# A helical minibinder against Bombilactobacillus chorismate mutase

The target is chorismate mutase from Bombilactobacillus, an enzyme that converts chorismate to prephenate in aromatic amino acid biosynthesis. The site comprises a helical stretch rich in charged side chains and a neighbouring loop.

Target sequence: MAKLIDYDAQMMNLDQQILQLFVKKLDLARKSVRQKQIQGELLSTRGQDIEADATQLDLIQRPEYREYLKDLLRDLRIVTRQYQANLYRQQSTSSK

Starting minibinder, 84 residues: MSKAVRTILGLIEEARETLKKEPVKTALPKVWGLLGAALAILKDAREKNIVTIEEKDRIYDLVLETVDEAIKAVYREAIENARN

Backbone model:
């Protein structure tokens, strides 16, 4: 008898890998906040974000997932930017 | 425009007004809550096909613009505090 595949366990393992990658992204976002604080504010543009997302989605070439991946990229950006905003506020009140 | 879209846009507008009217310390948690509520309604409405893909894209754009405005407000306040 063929072994039953536990897809839920495989998905949970992939979730752990995604979280570890997102931790690395948040660490870079924290470093970016610190660098911008030293150099003064660098303006971010929404046009650059939109173009970068489109480029990444085009490279993946999975049109059946495109809408989900576009949502994911935007949700991740929102979370990352919220974290950065909170760090700026926290650093502004606790340092110097 | 659907009632869901009007509700979403109202939440986003309230978040933007909060950023204008209140110090960042008190404004940010309110803004995050308002944007979170707007996104929750958007995702439910999109799943139910009450909101089109085009409307979802526009609403996400407004949410991301508001997050960027919040970041700018934090930067502006930090610069002003450093001068004083």
């Amino acid at each position: 008898m063929a072994k039953l595949i536990d897809y839920d366990a495989q998905m949970m393992n992939l979730d752990q890998q995604i979280l570890q990658l997102f931790v690395k992204k948040l660490d870079l976002a924290r470093k970016s906040v610190r660098q911008k604080q030293i150099q003064g504010e660098l303006l971010s543009t929404r046009g650059q974000d939109i173009e970068a997302d489109a480029t990444q989605l085009d490279l993946i070439q999975r049109p059946e997932y495109r809408e989900y991946l576009k949502d994911l990229l935007r949700d991740l950006r929102i979370v990352t930017r919220q974290y950065q905003a909170n760090l700026y506020r926290q650093q502004s009140t606790s340092s110097k | 425009m659907s009632k869901a879209v009007r509700t979403i846009l109202g939440l986003i507008e309230e978040a933007r007004e909060t950023l204008k009217k209140e110090p960042v310390k008190t404004a940010l948690p309110k803004v995050w809550g308002l944007l979170g509520a707007a996104l929750a309604i958007l995702k439910d409405a999109r799943e139910k096909n009450i909101v089109t893909i085009e409307e979802k894209d526009r609403i996400y754009d407004l949410v991301l613009e508001t997050v960027d405005e919040a970041i700018k407000a934090v930067y502006r306040e930090a610069i002003e505090n450093a001068r004083n």

All structures and outcomes here are computed predictions, not laboratory measurements. Each mutant is made from the current lead, the best design so far, and compared with it.

## 1. Leu39 to Trp and Tyr60 to Val

The mutant with Leu39 to Trp and Tyr60 to Val is predicted to bind far less avidly than the starting design. In the binder's third helix, Tyr60 lies against target Arg74, Asp75 and Ile78 and hydrogen-bonds to Asp75, while Leu39, in its second helix, grazes target Ile78. The mutant cannot be placed reliably on the target. Valine lacks the ring and hydroxyl, and tryptophan may crowd the interface, but their effects cannot be separated.

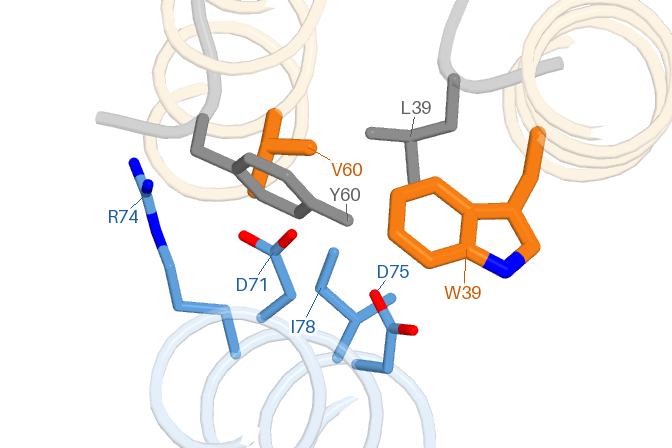
Leu39 to Trp and Tyr60 to Val near target Arg74, Asp75 and Ile78, with old side chains gray, new ones orange and target residues blue. Each close-up shows one of several predicted models, with close polar atoms joined by dashes; the discussion ignores those that don't recur across predictions.

## 2. Glu65 to Pro and Ala78 to Ile

Consider Glu65 to Pro with Ala78 to Ile: predicted affinity falls sharply relative to the current lead. Both sit in the third helix, where Glu65 rests on target Arg46 and Ala78 just reaches target Ser92. No dependable binding arrangement emerges for the mutant. Proline, which interrupts helical hydrogen bonding, is a plausible cause, though this pair does not isolate it.

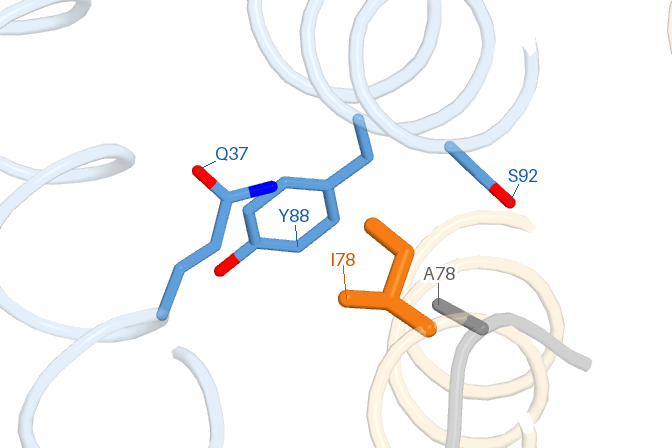
Ala78 to Ile near target Gln37, Tyr88 and Ser92.

## 3. Asp57 to Tyr

The binder with Asp57 to Tyr is expected to bind much less avidly than the current lead. From the third helix, Asp57 forms salt bridges with target Lys70 and Arg74. With tyrosine there, the binder's placement becomes uncertain, probably because a bulky neutral ring cannot replace a carboxylate between positive charges.

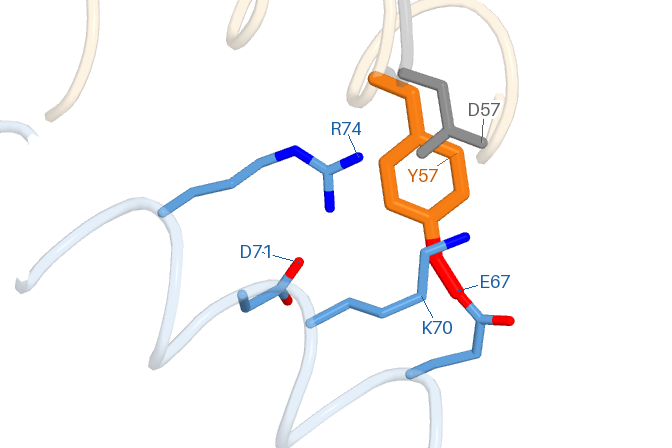
Asp57 to Tyr among target Glu67, Lys70, Asp71 and Arg74.

## 4. Trp32 to Val

Trp32 to Val gives a worse predicted binder. This second-helix tryptophan covers target Gln82 and Ala85 and hydrogen-bonds to Asn86, whereas valine only brushes Gln82. Contacts also shift elsewhere, and binder Lys43 loses its salt bridge to target Asp75. Valine appears too small for this patch and has no side-chain hydrogen-bond donor. The starting design remains the current lead.

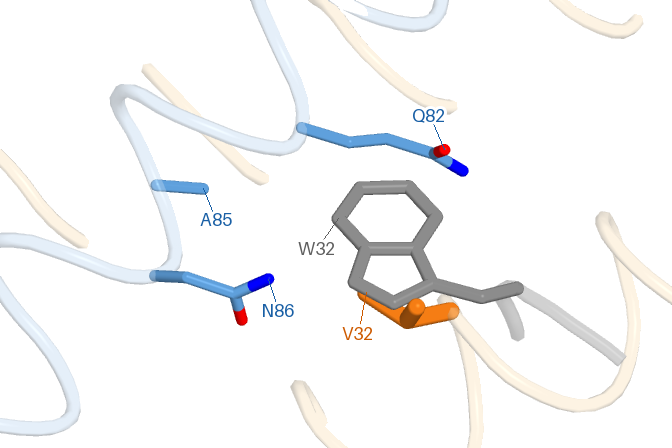
Trp32 to Val beside target Gln82, Ala85 and Asn86.

## 5. Leu64 to Glu

The Leu64 to Glu mutant is predicted to bind more avidly than the current lead. Leu64, in the third helix, lies among target Arg46, Arg74, Arg77 and Ile78. Glutamate keeps most of that packing and adds salt bridges to target Arg46 and Arg77. Matching this basic cluster seems to outweigh both the approach to negatively charged target Asp49 and a lost bridge between the binder's own Arg46 and target Glu67. This mutant becomes the current lead.

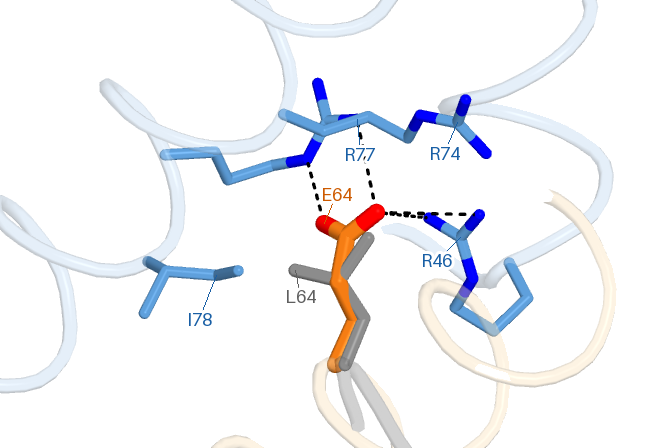
Leu64 to Glu among target Arg46, Arg74, Arg77 and Ile78.

## 6. Val63 to Leu

Consider Val63 to Leu: predicted affinity is neither appreciably raised nor lowered. Either side chain only skims target Ile78 from the third helix, suggesting that the extra carbon finds little to fill. Some contacts shift elsewhere without net benefit, and Val63 stays.

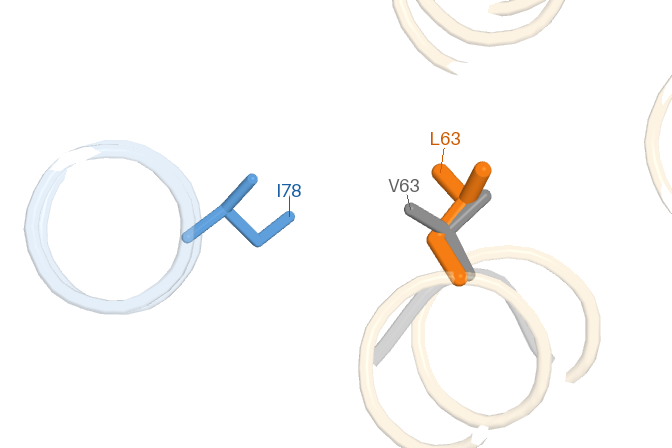
Val63 to Leu beside target Ile78.

## 7. Lys43 to Arg and Glu64 to Asp

The binder with Lys43 to Arg and Glu64 to Asp is expected to bind far less avidly than the current lead. Lys43, in the second helix, lightly touches target Asp75 in this lead, but arginine finds no lasting partner. Binder Asp64 bridges to target Arg74 but gives up glutamate's packing and its bridges to target Arg46 and Arg77. Both mutations preserve charge, so length and shape probably matter, although neither can be blamed alone.

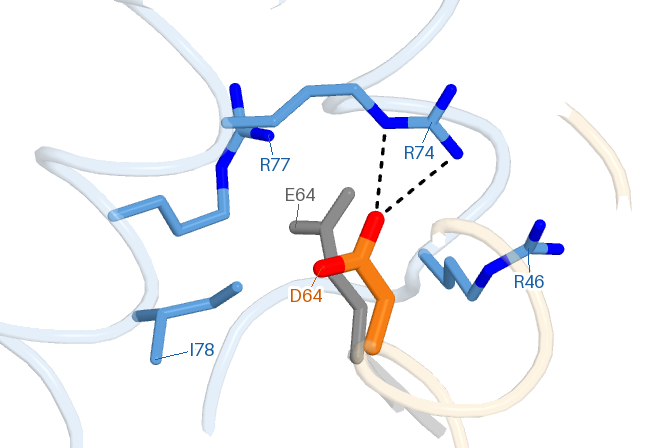
Glu64 to Asp among target Arg46, Arg74, Arg77 and Ile78.

## 8. Ile53 to Phe and Asp57 to Trp

Ile53 to Phe with Asp57 to Trp yields a weaker modelled binder. In the third helix, Ile53 grazes target Glu67, while phenylalanine makes no persistent contact. Binder Trp57 leans on target Lys70, but the salt bridges to Lys70 and Arg74 are gone. Although the mutations are not separated, the result agrees with mutant 3 in suggesting that an aromatic ring is a poor substitute for this acid.

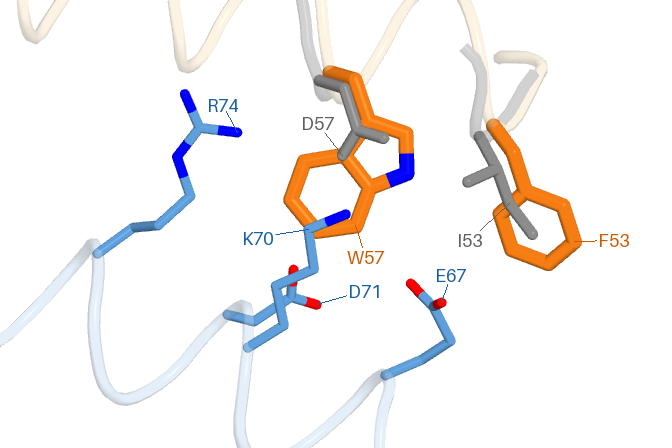
Ile53 to Phe and Asp57 to Trp near target Glu67, Lys70, Asp71 and Arg74.

## 9. Lys56 to Tyr and Asp61 to Glu

The mutant with Lys56 to Tyr and Asp61 to Glu is predicted to bind less avidly than the current lead. Lys56, in the third helix, pairs with target Glu67 and Asp71, whereas tyrosine offers only packing and a hydrogen bond to Asp71. Further along, binder Glu61 turns a glancing contact with target Arg46 into a salt bridge. Losing the positive charge may cost more than this bridge returns, but neither change is tested alone.

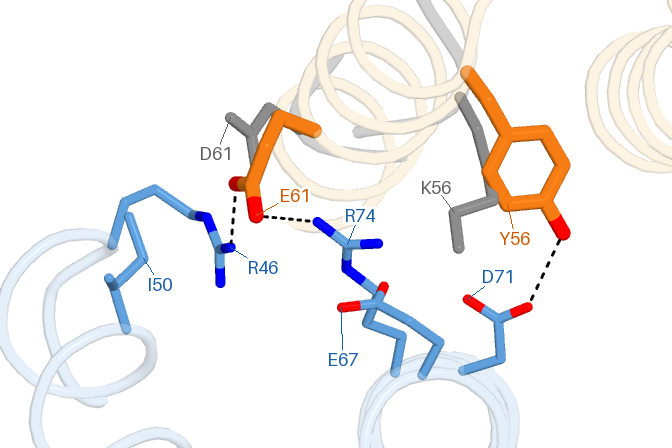
Lys56 to Tyr and Asp61 to Glu near target Arg46, Glu67, Asp71 and Arg74.

## 10. Val24 to Pro and Tyr75 to Asn

Consider Val24 to Pro with Tyr75 to Asn: predicted affinity rises relative to the current lead. In the second helix, proline settles against target Arg89, which valine scarcely reaches. In the third, asparagine trades tyrosine's contacts with target Gly40 and Tyr88 for packing against Leu42 and a hydrogen bond to the Leu43 backbone in the target's loop. Binder Asp61 and Glu64 also engage target Gln48, and binder Ile71 meets target Thr45. A closer fit to the loop may explain the gain, but the credit belongs to the pair. Both mutations join Glu64 in the current lead.

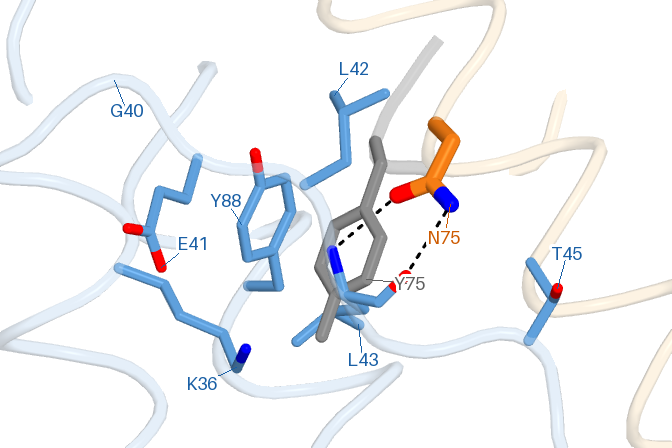
Tyr75 to Asn near target Gly40, Leu42, Leu43 and Tyr88.

## 11. Lys43 to His

The binder with Lys43 to His is expected to bind less avidly than the current lead. In this lead, Lys43 forms a salt bridge with target Asp75, which histidine hardly touches. Being shorter and mostly uncharged at neutral pH, histidine presumably cannot sustain the pairing.

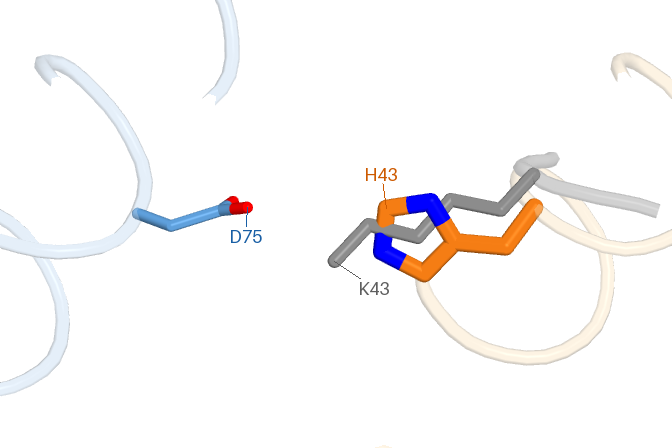
Lys43 to His beside target Asp75.

## 12. Glu14 to Leu

Glu14 to Leu brings essentially no change in predicted binding. Neither side chain at this first-helix position keeps contact with the target, which probably explains the indifference. Glu14 is retained.

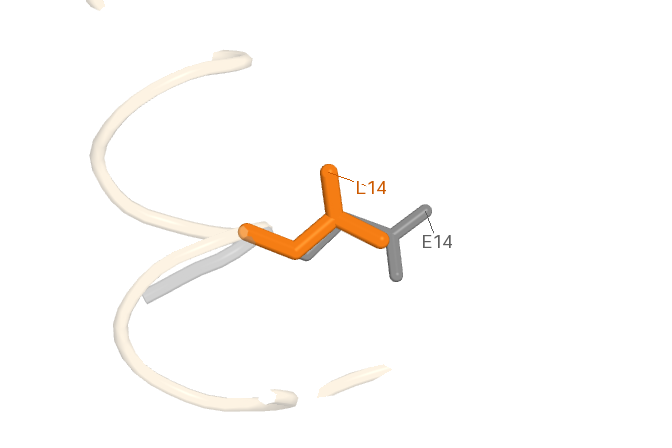
Glu14 to Leu, with no target residue close enough to be drawn.

## 13. Tyr60 to Trp and Glu77 to Gln

The mutant with Tyr60 to Trp and Glu77 to Gln is predicted to bind less avidly than the current lead. Tryptophan still covers target Arg74 and Ile78 but loses tyrosine's contacts with Asp71 and Asp75, including the hydrogen bond. Binder Lys56 and Asp61 also lose their bridges to target Glu67 and Arg74, respectively. Late in the third helix, Gln77 drops a faint contact with target Arg89. Position 60 seems the likelier cause, though it is not isolated.

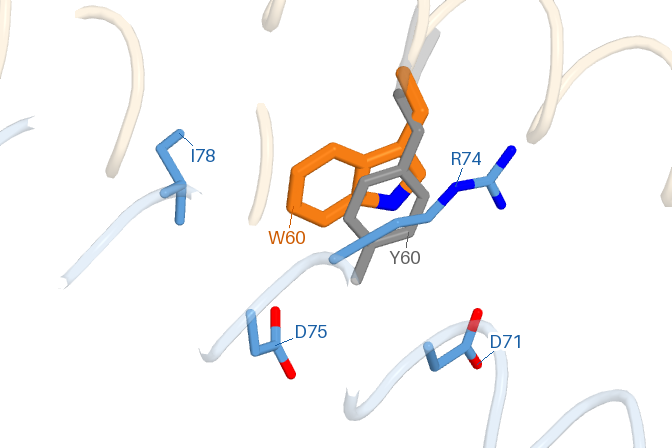
Tyr60 to Trp among target Asp71, Arg74, Asp75 and Ile78.

## 14. Lys25 to Arg

Consider Lys25 to Arg: computed affinity stays about level with that of the current lead. Both residues carry a positive charge and merely brush target Arg89 from the second helix, so the exchange appears to offer nothing new. Lys25 stays.

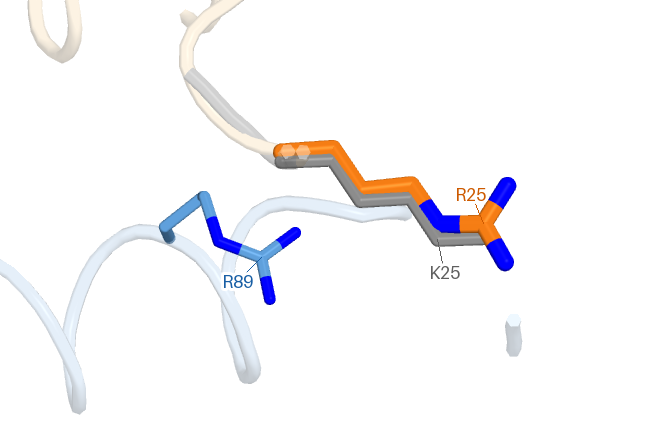
Lys25 to Arg beside target Arg89.

## 15. Ala78 to Ile

The binder with Ala78 to Ile is expected to bind about as avidly as the current lead. Alanine rests on target Tyr88. Isoleucine also reaches target Leu42 and Ser92, but binder Val74 loses its contact with Tyr88, perhaps cancelling the gain. The mutation is not kept. Its tolerance here, though in a different lead, supports proline as the problem in mutant 2.

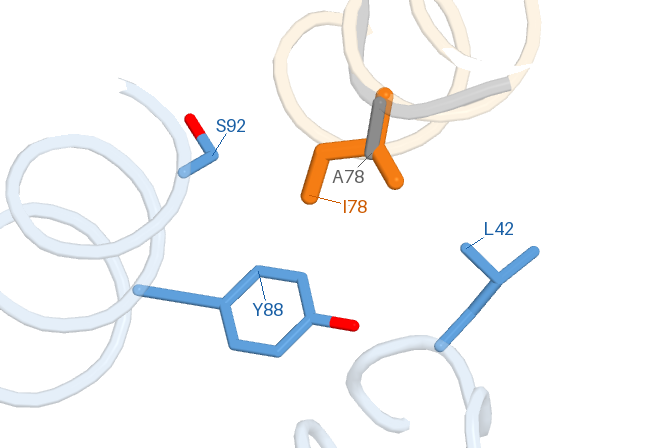
Ala78 to Ile near target Leu42, Tyr88 and Ser92.

## 16. Lys43 to Ile

Lys43 to Ile gives a far worse predicted binder. The salt bridge to target Asp75 disappears, and isoleucine makes no stable contact in its place. Together with the histidine and arginine mutants, this suggests that the position is best served by lysine's particular combination of charge, reach and flexibility.

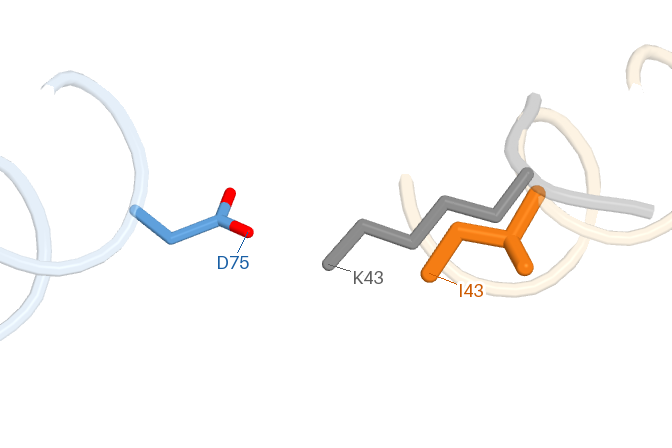
Lys43 to Ile beside target Asp75.

## 17. Ile71 to Ser

The Ile71 to Ser mutant is predicted to bind about as well as the current lead. From the third helix, isoleucine nestles against target Leu43, Thr45 and Arg81, while serine keeps the Thr45 contact and hydrogen-bonds to Arg81. Neighbouring binder residues gain packing against the loop, but other contacts lapse, including the bridge from binder Asp57 to target Arg74. Gains and losses apparently balance, and Ile71 stays.

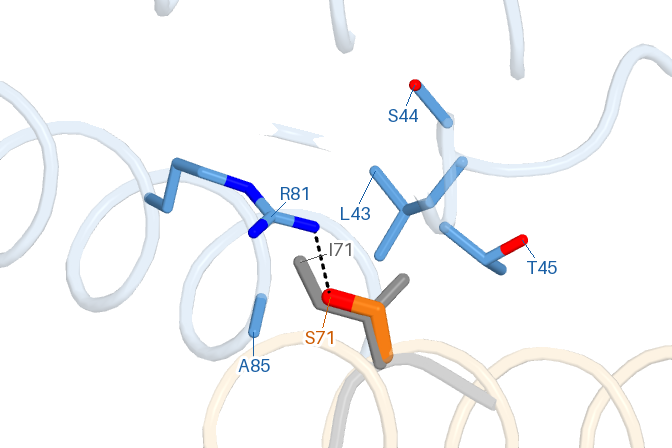
Ile71 to Ser near target Leu43, Thr45 and Arg81.

## The final design and the target's preferences

The best design overall is mutant 10, which carries Leu64 to Glu, Val24 to Pro and Tyr75 to Asn. It has a confidently modelled interface and is predicted to bind far better than the starting design.

Final sequence: MSKAVRTILGLIEEARETLKKEPPKTALPKVWGLLGAALAILKDAREKNIVTIEEKDRIYDLVEETVDEAIKAVNREAIENARN

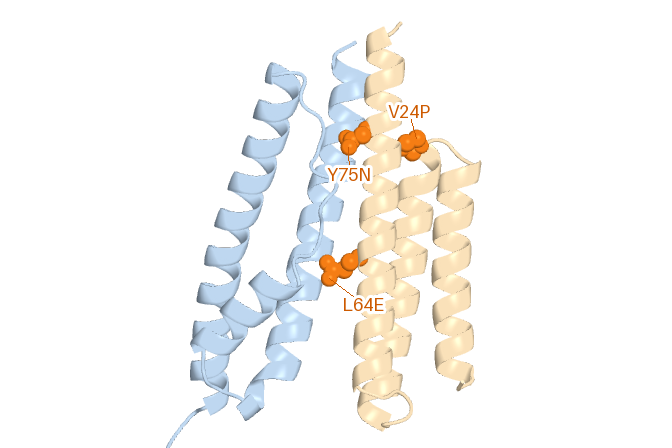
The final complex, with the target pale blue, the binder pale orange and the side chains that differ from the start as orange spheres.

The predictions favor a binder that matches the charges along the target helix. Binder Asp57 pairs with target Lys70 and Arg74, and binder Glu64 with target Arg74 and Arg77. Binder Lys43 and Lys56 meet the target's acidic Asp75, Glu67 and Asp71. Binder Asp68 also bridges to target Arg81, although no mutant tests it.

They also favor aromatic residues that combine packing with a hydrogen bond: binder Trp32 at target Asn86, and binder Tyr60 at target Asp75. Binder Pro24 and Asn75 are favored as a pair, one against target Arg89 and the other at the loop backbone. Binder positions 14, 25, 63, 71 and 78 tolerate the substitutions tried, without evident gain.

The predictions argue against replacing salt-bridging residues with neutral ones, shrinking the hydrogen-bonding aromatics and, probably, placing proline in the middle of the third helix. Even swaps that preserve charge or aromatic character deserve caution at the core of this interface, where side-chain length and shape appear to matter alongside chemical class.